# Editing a minibinder against a bacterial ATPase

The binder covers a patch of a bacterial ATPase where a loop presents tyrosine, valine and proline side chains, flanked by glutamates on a helix and lysines on loops.

Target sequence: MKQVRFLFILFFALSTQQVWAQDAAIKTDTIVVKGNCSMCKERIEEACYVPGVKKALWNASTQKLIVIYKPSKVSLQQITQQIVAVGHDAAQSKASDAAYKKLPDCCTYRSKKCDN

Starting binder, 94 residues: DYFFKFAFKNNGNYIVFYIMSMILMEEIEKLMKELMKRGMSKELEQLITRLEKMKKMVEDPDDPLDAEAMKQIFKILLRLRRKVRALMRRARRQ

A model of the two together, with the target as the first chain:
């Protein structure tokens, strides 16, 4: 039994685990999220923060959300569902009437009542 | 304390938000345990899920947050604490 063989197996195992533990690629996507004011910005961005998300920026004027995330940990569809769950239509998905009705009056984007 | 003063510089804000978030998560957990003893488990369901997600984001050694993301987590935890405290006020009236 040779020390060289044991060290070789150990080096191979360490190298293999090191490679497999490296982070996956980071992806940047832009989706449309319906909202009408600065209070919507806070709600929309906070809904996006789940494991795998690095940054979420929503612009009220353009209604575009930029998300930076690790696709190995979370999908864009999962992020979209988080936004829809708090009452905001996102990409091709509509929030349920129940979730939308829980929005503050200034965030009722379907009727465009919010003035800030 | 001089570490915390140094961390209040713009580039050191990550450490401040991280520590404050850890303190908030512990406080929220204690309140949730008390609310569960008072029979508020159903009202806490979504709030517990939210806290678990925040803990996973803060405590993941393979996916560290930047200072801006940590600040957002801290803000989310402040709102979560407010919701849990509101439930505690309701539970105390029962």
């Amino acid at each position: 039994m040779k020390q060289v063989r044991f060290l070789f197996i150990l080096f191979f195992a360490l190298s293999t685990q090191q490679v497999w533990a490296q982070d996956a690629a980071i992806k940047t996507d832009t989706i449309v999220v319906k909202g009408n004011c600065s209070m919507c910005k806070e709600r929309i961005e906070e809904a996006c923060y789940v494991p795998g998300v690095k940054k979420a920026l929503w612009n009220a004027s353009t209604q575009k959300l930029i998300v930076i995330y690790k696709p190995s940990k979370v999908s864009l569809q999962q992020i979209t569902q988080q936004i829809v769950a708090v009452g905001h239509d996102a990409a091709q998905s509509k929030a349920s009437d129940a979730a939308y009705k829980k929005l503050p009056d200034c965030c009722t984007y379907r009727s465009k009542k919010c003035d800030n | 304390d001089y570490f915390f003063k140094f961390a209040f510089k713009n580039n050191g804000n990550y450490i401040v938000f991280y520590i404050m978030s850890m303190i908030l998560m512990e406080e929220i957990e204690k309140l949730m345990k008390e609310l569960m003893k008072r029979g508020m488990s159903k009202e806490l369901e979504q709030l517990i899920t939210r806290l678990e997600k925040m803990k996973k984001m803060v405590e993941d050694p393979d996916d560290p947050l930047d200072a801006e993301a940590m600040k957002q987590i801290f803000k989310i935890l402040l709102r979560l604490r407010r919701k849990v405290r509101a439930l505690m006020r309701r539970a105390r009236r029962q």

At the start, the binder's third and fourth helices rest against target Tyr49, Val50 and Pro51. The acidic loop between these helices meets target Lys54, Lys70 and Lys73, while binder Arg79 pairs with target Glu42 and Glu46.

All structures and binding effects described here are computed, not measured. Each design is compared with the baseline, the best binder so far. Residues belong to the binder unless marked as the target's.

## Design 1

Problem: What does phenylalanine in place of Arg50, on helix 3, do?

Solution: Predicted affinity is much lower, so the starting binder remains the baseline. Arg50 only grazes target Glu46, and the variant cannot be placed reliably on the target. An aromatic ring may suit this acidic neighbor poorly, though so faint a contact hardly explains the size of the loss.

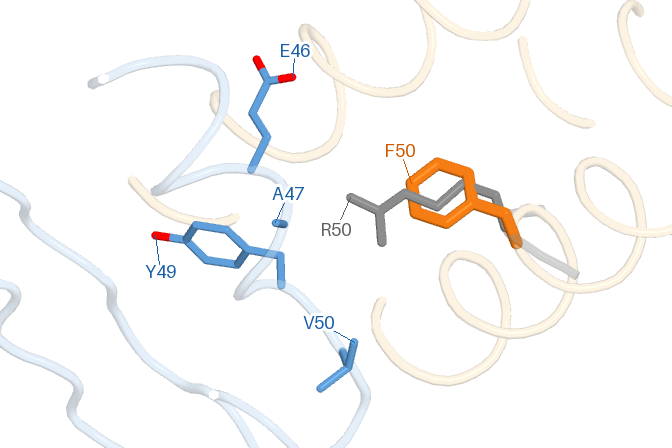
Phenylalanine (orange) in place of Arg50 (gray), overlaid on the baseline pose near target Glu46, Ala47, Tyr49 and Val50 (blue). The close-ups each come from a single predicted structure, whose polar contacts are dashed; the text counts only contacts that most of the models share.

## Design 2

Problem: What follows from threonine in place of Lys53, arginine in place of Asp60 and tyrosine in place of Asp62?

Solution: The combination is predicted to be severely damaging and is dropped. In the baseline, Lys53 hydrogen-bonds to target Gln82, Asp60 pairs with target Lys73, and Asp62's backbone bonds to target Lys70. No dependable pose emerges, but a less acidic loop plausibly matches those lysines poorly.

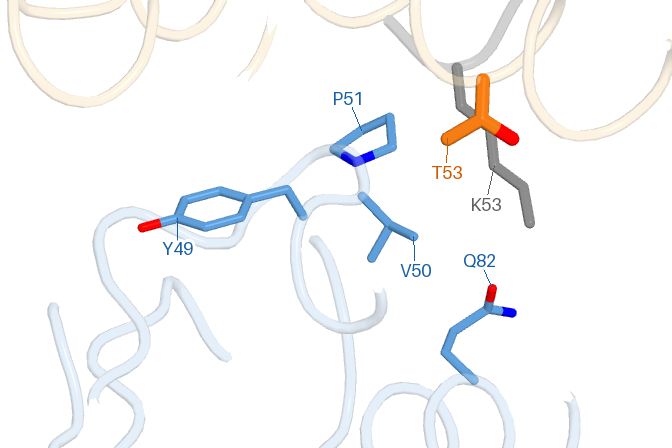
Threonine in place of Lys53, with target Tyr49, Val50, Pro51 and Gln82.

## Design 3

Problem: How does the binder fare with lysine in place of Tyr18, asparagine in place of Glu52 and threonine in place of Gln72?

Solution: Predicted affinity is about the same, and the baseline stays. Positions 18 and 52 have no lasting target contact before or after. On helix 4, threonine lies against target Tyr49 as glutamine does, suggesting that a shorter side chain suffices.

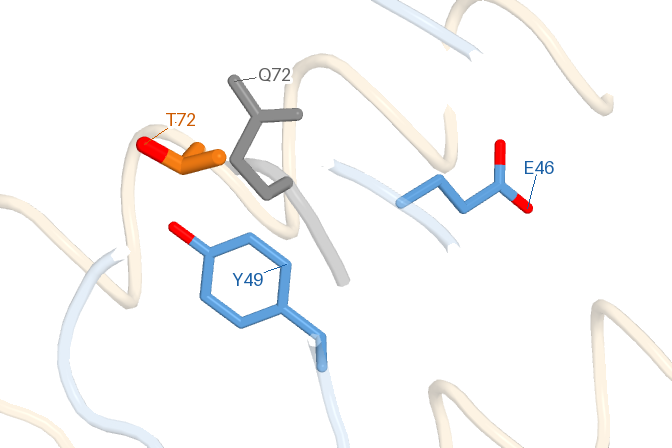
Threonine in place of Gln72, with target Glu46 and Tyr49.

## Design 4

Problem: What is the effect of tyrosine in place of Arg50?

Solution: This edit is predicted to be damaging and is not kept. Tyrosine offers a polar hydroxyl but, like phenylalanine, removes the positive charge near target Glu46. The variant's placement is uncertain, so contacts cannot explain why its loss is milder.

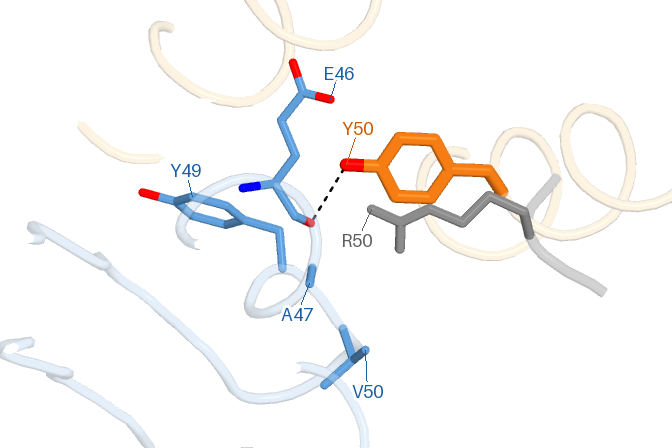
Tyrosine in place of Arg50, with target Glu46, Ala47, Tyr49 and Val50.

## Design 5

Problem: What happens with phenylalanine in place of Arg50, tyrosine in place of Asp62 and lysine in place of Ile73?

Solution: Predicted affinity is far lower, and the baseline holds. Ile73 lightly touches target Tyr49 beforehand, and there is no trustworthy pose afterward. Phenylalanine at position 50 is already very costly alone, so the roles of the other edits remain unclear.

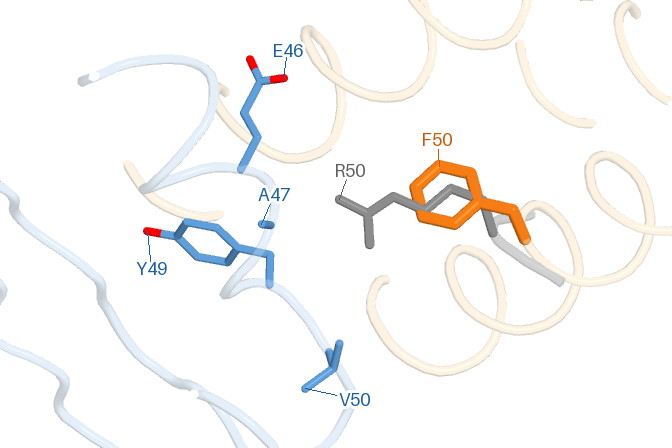
Phenylalanine in place of Arg50, overlaid on the baseline pose near target Glu46, Ala47 and Tyr49.

## Design 6

Problem: What does glutamine in place of Met54, on helix 3, change?

Solution: The design has lower predicted affinity and is set aside. Methionine brushes target Tyr49, while glutamine brushes target Tyr49 and Glu46. These faint contacts explain little, although a polar amide may fit less well than a hydrophobic chain beside the ring.

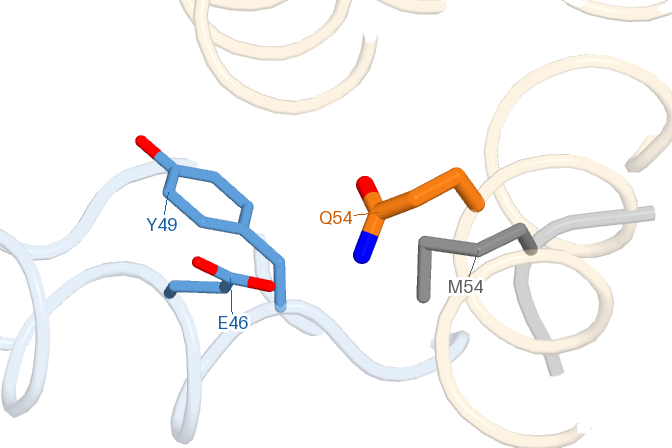
Glutamine in place of Met54, with target Glu46 and Tyr49.

## Design 7

Problem: What results from arginine in place of both Asp63 and Asp66, with leucine in place of Ile76?

Solution: These edits are predicted to be very damaging, and none is kept. In the baseline, Asp63 forms salt bridges with target Lys54 and Lys70, Asp66 has no steady partner, and Ile76 rests against target Glu46 and Tyr49. The variant has no reliable pose. Repulsion between the arginines and the target's lysines is a likely contributor.

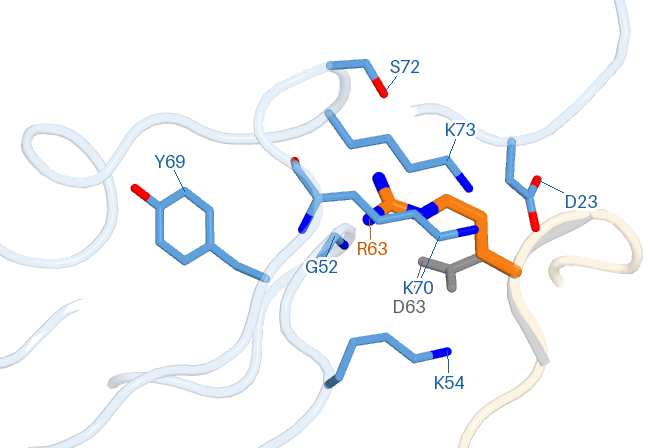
Arginine in place of Asp63, overlaid on the baseline pose near target Lys54, Lys70 and Lys73.

## Design 8

Problem: What comes of glutamate in place of Met57, isoleucine in place of Asp63 and phenylalanine in place of Ala69?

Solution: Much lower predicted affinity leaves the baseline unchanged. Met57 ordinarily covers target Tyr49, Val50 and Pro51, while Ala69 just reaches target Lys54. The new arrangement is unresolved, but putting charge on the hydrophobic patch and removing Asp63's salt bridges could both hurt.

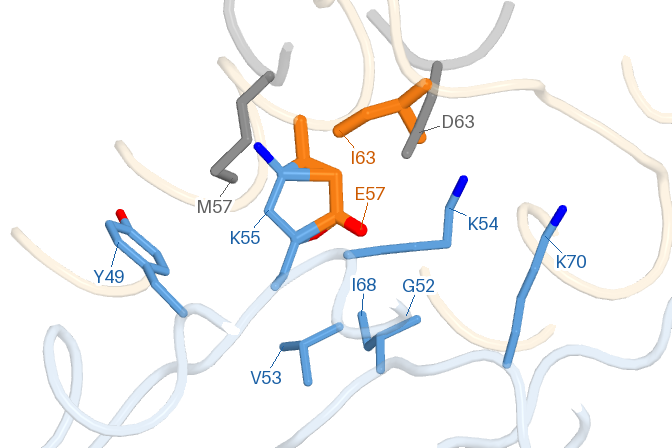
Isoleucine in place of Asp63 and glutamate in place of Met57, with target Tyr49, Lys54 and Lys70.

## Design 9

Problem: How does asparagine in place of Lys53, on helix 3, perform?

Solution: The edit is predicted to be advantageous, and this design becomes the baseline. Lysine's hydrogen bond to target Gln82 gives way to asparagine packing against target Pro51. Elsewhere, Asp66 gains a salt bridge with target Lys55. The shorter, neutral side chain may let the helix settle better against the target's loop.

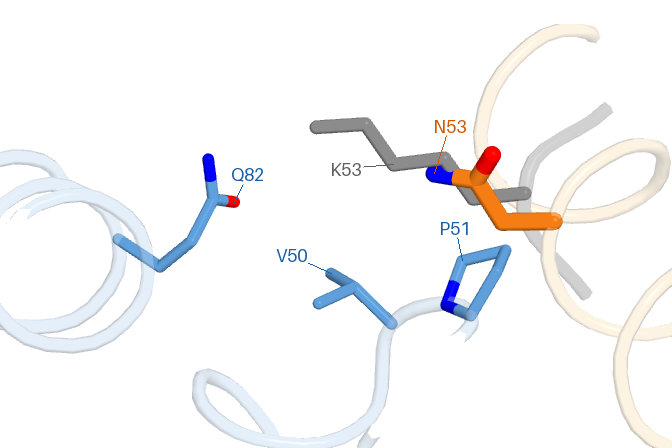
Asparagine in place of Lys53, with target Val50, Pro51 and Gln82.

## Design 10

Problem: What does phenylalanine in place of Ile73, on helix 4, do?

Solution: Predicted affinity is far lower, so isoleucine stays. Its light touch on target Tyr49 disappears, as do the contacts of Asn53 with target Pro51, Arg50 with target Tyr49's backbone, and the salt bridge from Asp63 to target Lys73. New salt bridges to target Glu46 and Lys55 apparently do not compensate. The bulky ring may shift how the binder sits.

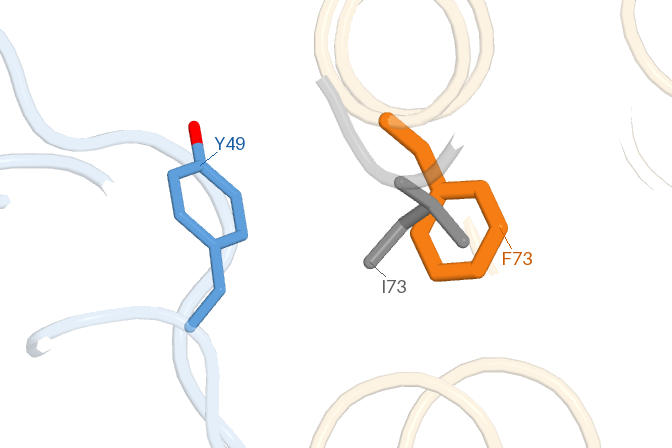
Phenylalanine in place of Ile73, with target Tyr49.

## Design 11

Problem: What follows on helix 4 from threonine in place of Gln72, glutamate in place of Lys75 and arginine in place of Lys83?

Solution: Predicted affinity is higher, and all three edits enter the baseline. Thr72 keeps the contact with target Tyr49, and position 75 still has no steady partner. Arg83, unlike the lysine, forms a salt bridge with target Glu46, as Arg50 now does too. These pairings may outweigh the lost backbone hydrogen bonds and Asp63's lost bridge to target Lys73, but no edit is tested alone.

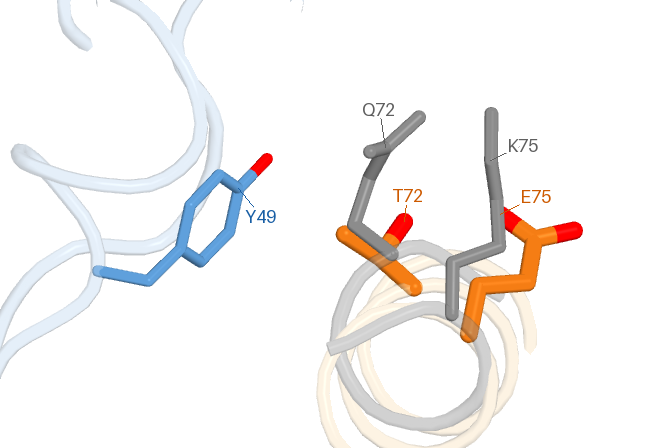
Threonine in place of Gln72 and glutamate in place of Lys75, with target Tyr49.

## Design 12

Problem: What happens with phenylalanine in place of Arg50, valine in place of Ala69 and lysine in place of Arg83?

Solution: The set is predicted to be damaging and is discarded. Val69 makes fuller contact with target Lys54, and Lys83 preserves the bridge to target Glu46. Phe50 lies against target Glu46 and Ala47 but cannot form arginine's salt bridge. That loss may contribute, along with Glu68 no longer packing against target Lys55.

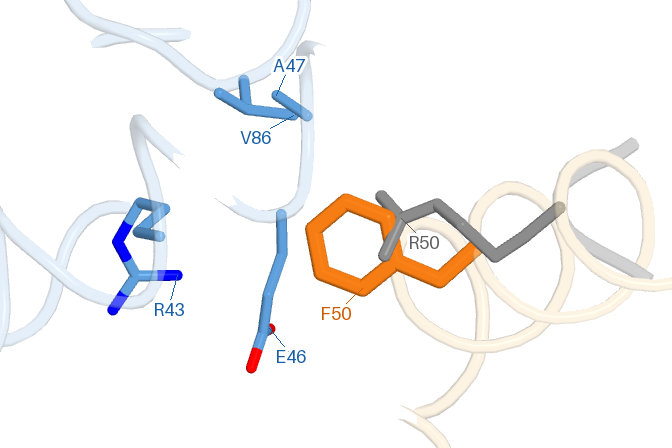
Phenylalanine in place of Arg50, with target Arg43, Glu46, Ala47 and Val86.

## Design 13

Problem: How does the binder respond to leucine in place of both Met54 and Ala69, with phenylalanine in place of Leu80?

Solution: Together they give higher predicted affinity and a new baseline. Leu69 nestles against target Tyr49 and Lys54, and Phe80 adds contact with target Glu46, while position 54 eases away from target Tyr49. Arg50 trades target Glu46 for the backbone of target Ala47, Glu45 pairs with target Lys102, and Gln46 meets target Val86. Broader coverage probably helps, though the credit cannot be divided.

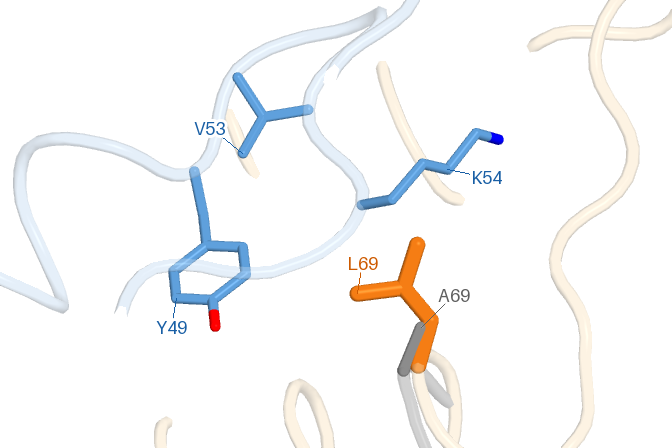
Leucine in place of Ala69, with target Tyr49, Val53 and Lys54.

## Design 14

Problem: What results from asparagine in place of Arg50, tyrosine in place of Asp63 and lysine in place of Ile76?

Solution: This trio is predicted to be highly damaging, so the baseline stands. Tyr63 still touches target Lys70 and Lys73 but loses the salt bridges to target Lys54 and Lys70. Asn50 lacks arginine's hydrogen bonds. Target Glu46 loses both its packing with position 76 and its bridge to Arg79. Disruption in several places probably adds up.

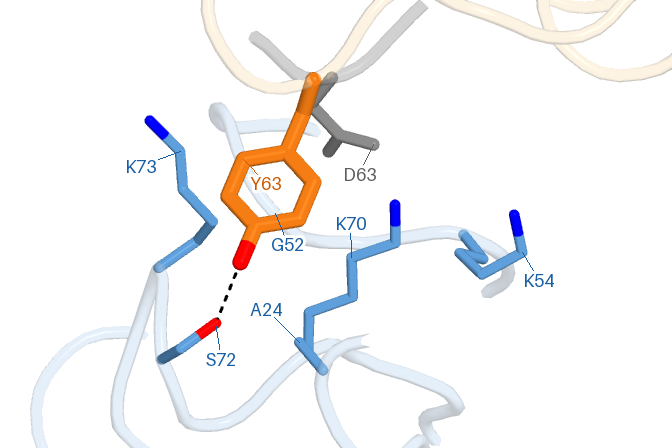
Tyrosine in place of Asp63, with target Lys54, Lys70 and Lys73.

## Design 15

Problem: What comes of phenylalanine in place of Glu45, glutamate in place of Arg50 and isoleucine in place of Met57, all on helix 3?

Solution: Predicted affinity is much lower, and the edits are dropped. Ile57 retains methionine's contacts with target Tyr49, Val50 and Pro51. Positions 45 and 50 disengage from the target, and Arg83 loses its bridge to target Glu42. The missing polar contacts seem the likelier cause.

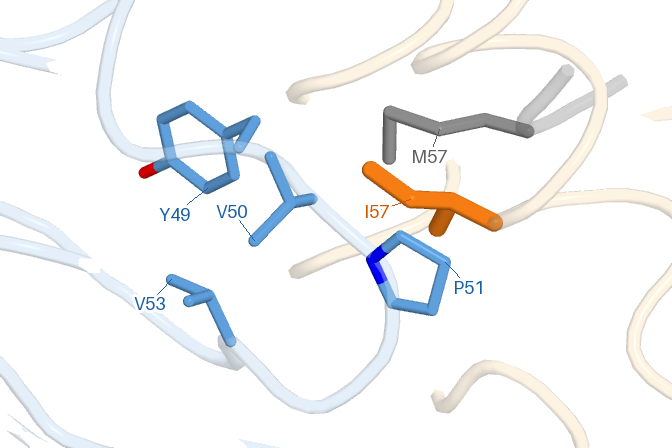
Isoleucine in place of Met57, with target Tyr49, Val50, Pro51 and Val53.

## Design 16

Problem: What changes with glycine in place of Tyr2, methionine in place of Ile76 and arginine in place of Phe80?

Solution: With lower predicted affinity, this design does not replace the baseline. Met76 keeps the contacts with target Glu46 and Tyr49, and Arg80 exchanges packing for a salt bridge with target Glu46. The contacts offer no clear explanation. Position 2 stays off the interface, though glycine might destabilize helix 1.

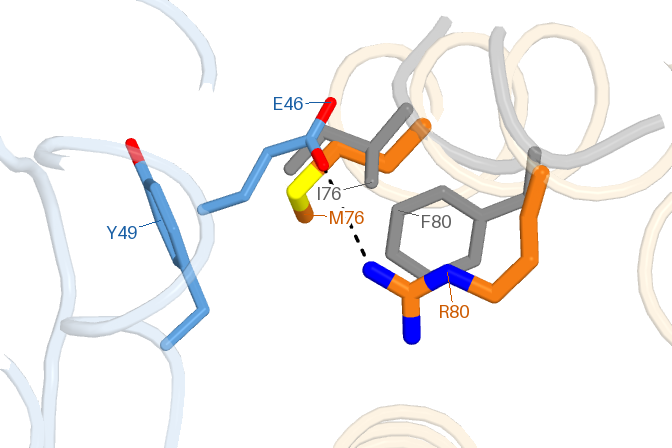
Methionine in place of Ile76 and arginine in place of Phe80, with target Glu46 and Tyr49.

## Design 17

Problem: What is the effect of asparagine in place of Arg50, arginine in place of Asp63 and valine in place of Phe80?

Solution: The edits are predicted to be severely damaging and are not retained. They replace a hydrogen-bond partner of target Ala47 and Gln82, reverse the charge facing target Lys54 and Lys70, and shrink the side chain against target Glu46. Repulsion is again plausible, but no dependable pose is available to show it.

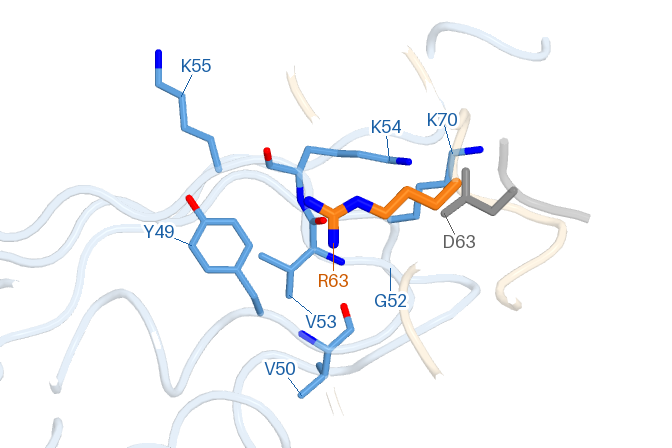
Arginine in place of Asp63, overlaid on the baseline pose near target Lys54, Lys55 and Lys70.

## Design 18

Problem: What happens with tyrosine in place of Phe4, glutamine in place of Arg50 and aspartate in place of Glu68?

Solution: The combination is predicted to be tolerated, with little change, and the baseline stays. Position 4 remains off the interface. Gln50 gives up arginine's hydrogen bonds and only skims target Glu46, Ala47 and Val86. The salt bridges from position 68 to target Lys55 and from Glu45 to target Lys102 also vanish, suggesting that all these contacts are dispensable here.

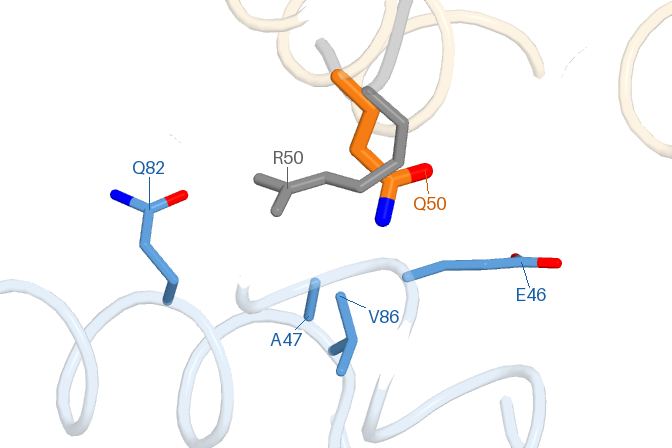
Glutamine in place of Arg50, with target Glu46, Ala47, Gln82 and Val86.

## What the target wants

Design 13 is the best overall, with far higher predicted affinity than the starting binder. Its accumulated edits give Asn53, Leu54, Leu69, Thr72, Glu75, Phe80 and Arg83.

Final sequence: DYFFKFAFKNNGNYIVFYIMSMILMEEIEKLMKELMKRGMSKELEQLITRLENLKKMVEDPDDPLDAELMKTIFEILLRFRRRVRALMRRARRQ

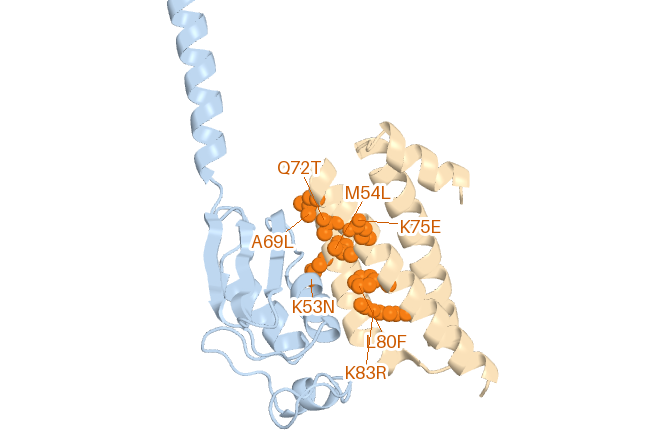
The final complex, with the target pale blue, the binder pale orange and side chains that differ from the start as orange spheres.

The predictions favor hydrophobic cover over target Tyr49, Val50 and Pro51, supplied by Met57, Leu69 and Ile76, with compact, neutral Asn53 and Thr72 alongside. Of the retained edits, only asparagine at position 53 shows a predicted benefit on its own.

Around that center, they favor complementary charge. Asp60 and Asp63 face target Lys54, Lys70 and Lys73, while Arg79 and Arg83 face target Glu42 and Glu46, with Phe80 packed beside them. Every design that replaces Asp63 has much lower predicted affinity, though each carries other edits too.

Position 50 appears to suit a long polar side chain, either arginine or, in one combination, glutamine. The predictions argue against aromatic rings there, phenylalanine at position 73, glutamine at position 54 and positive charge in the acidic loop. An added salt bridge does not guarantee higher predicted affinity, so judge each one alongside the packing around it.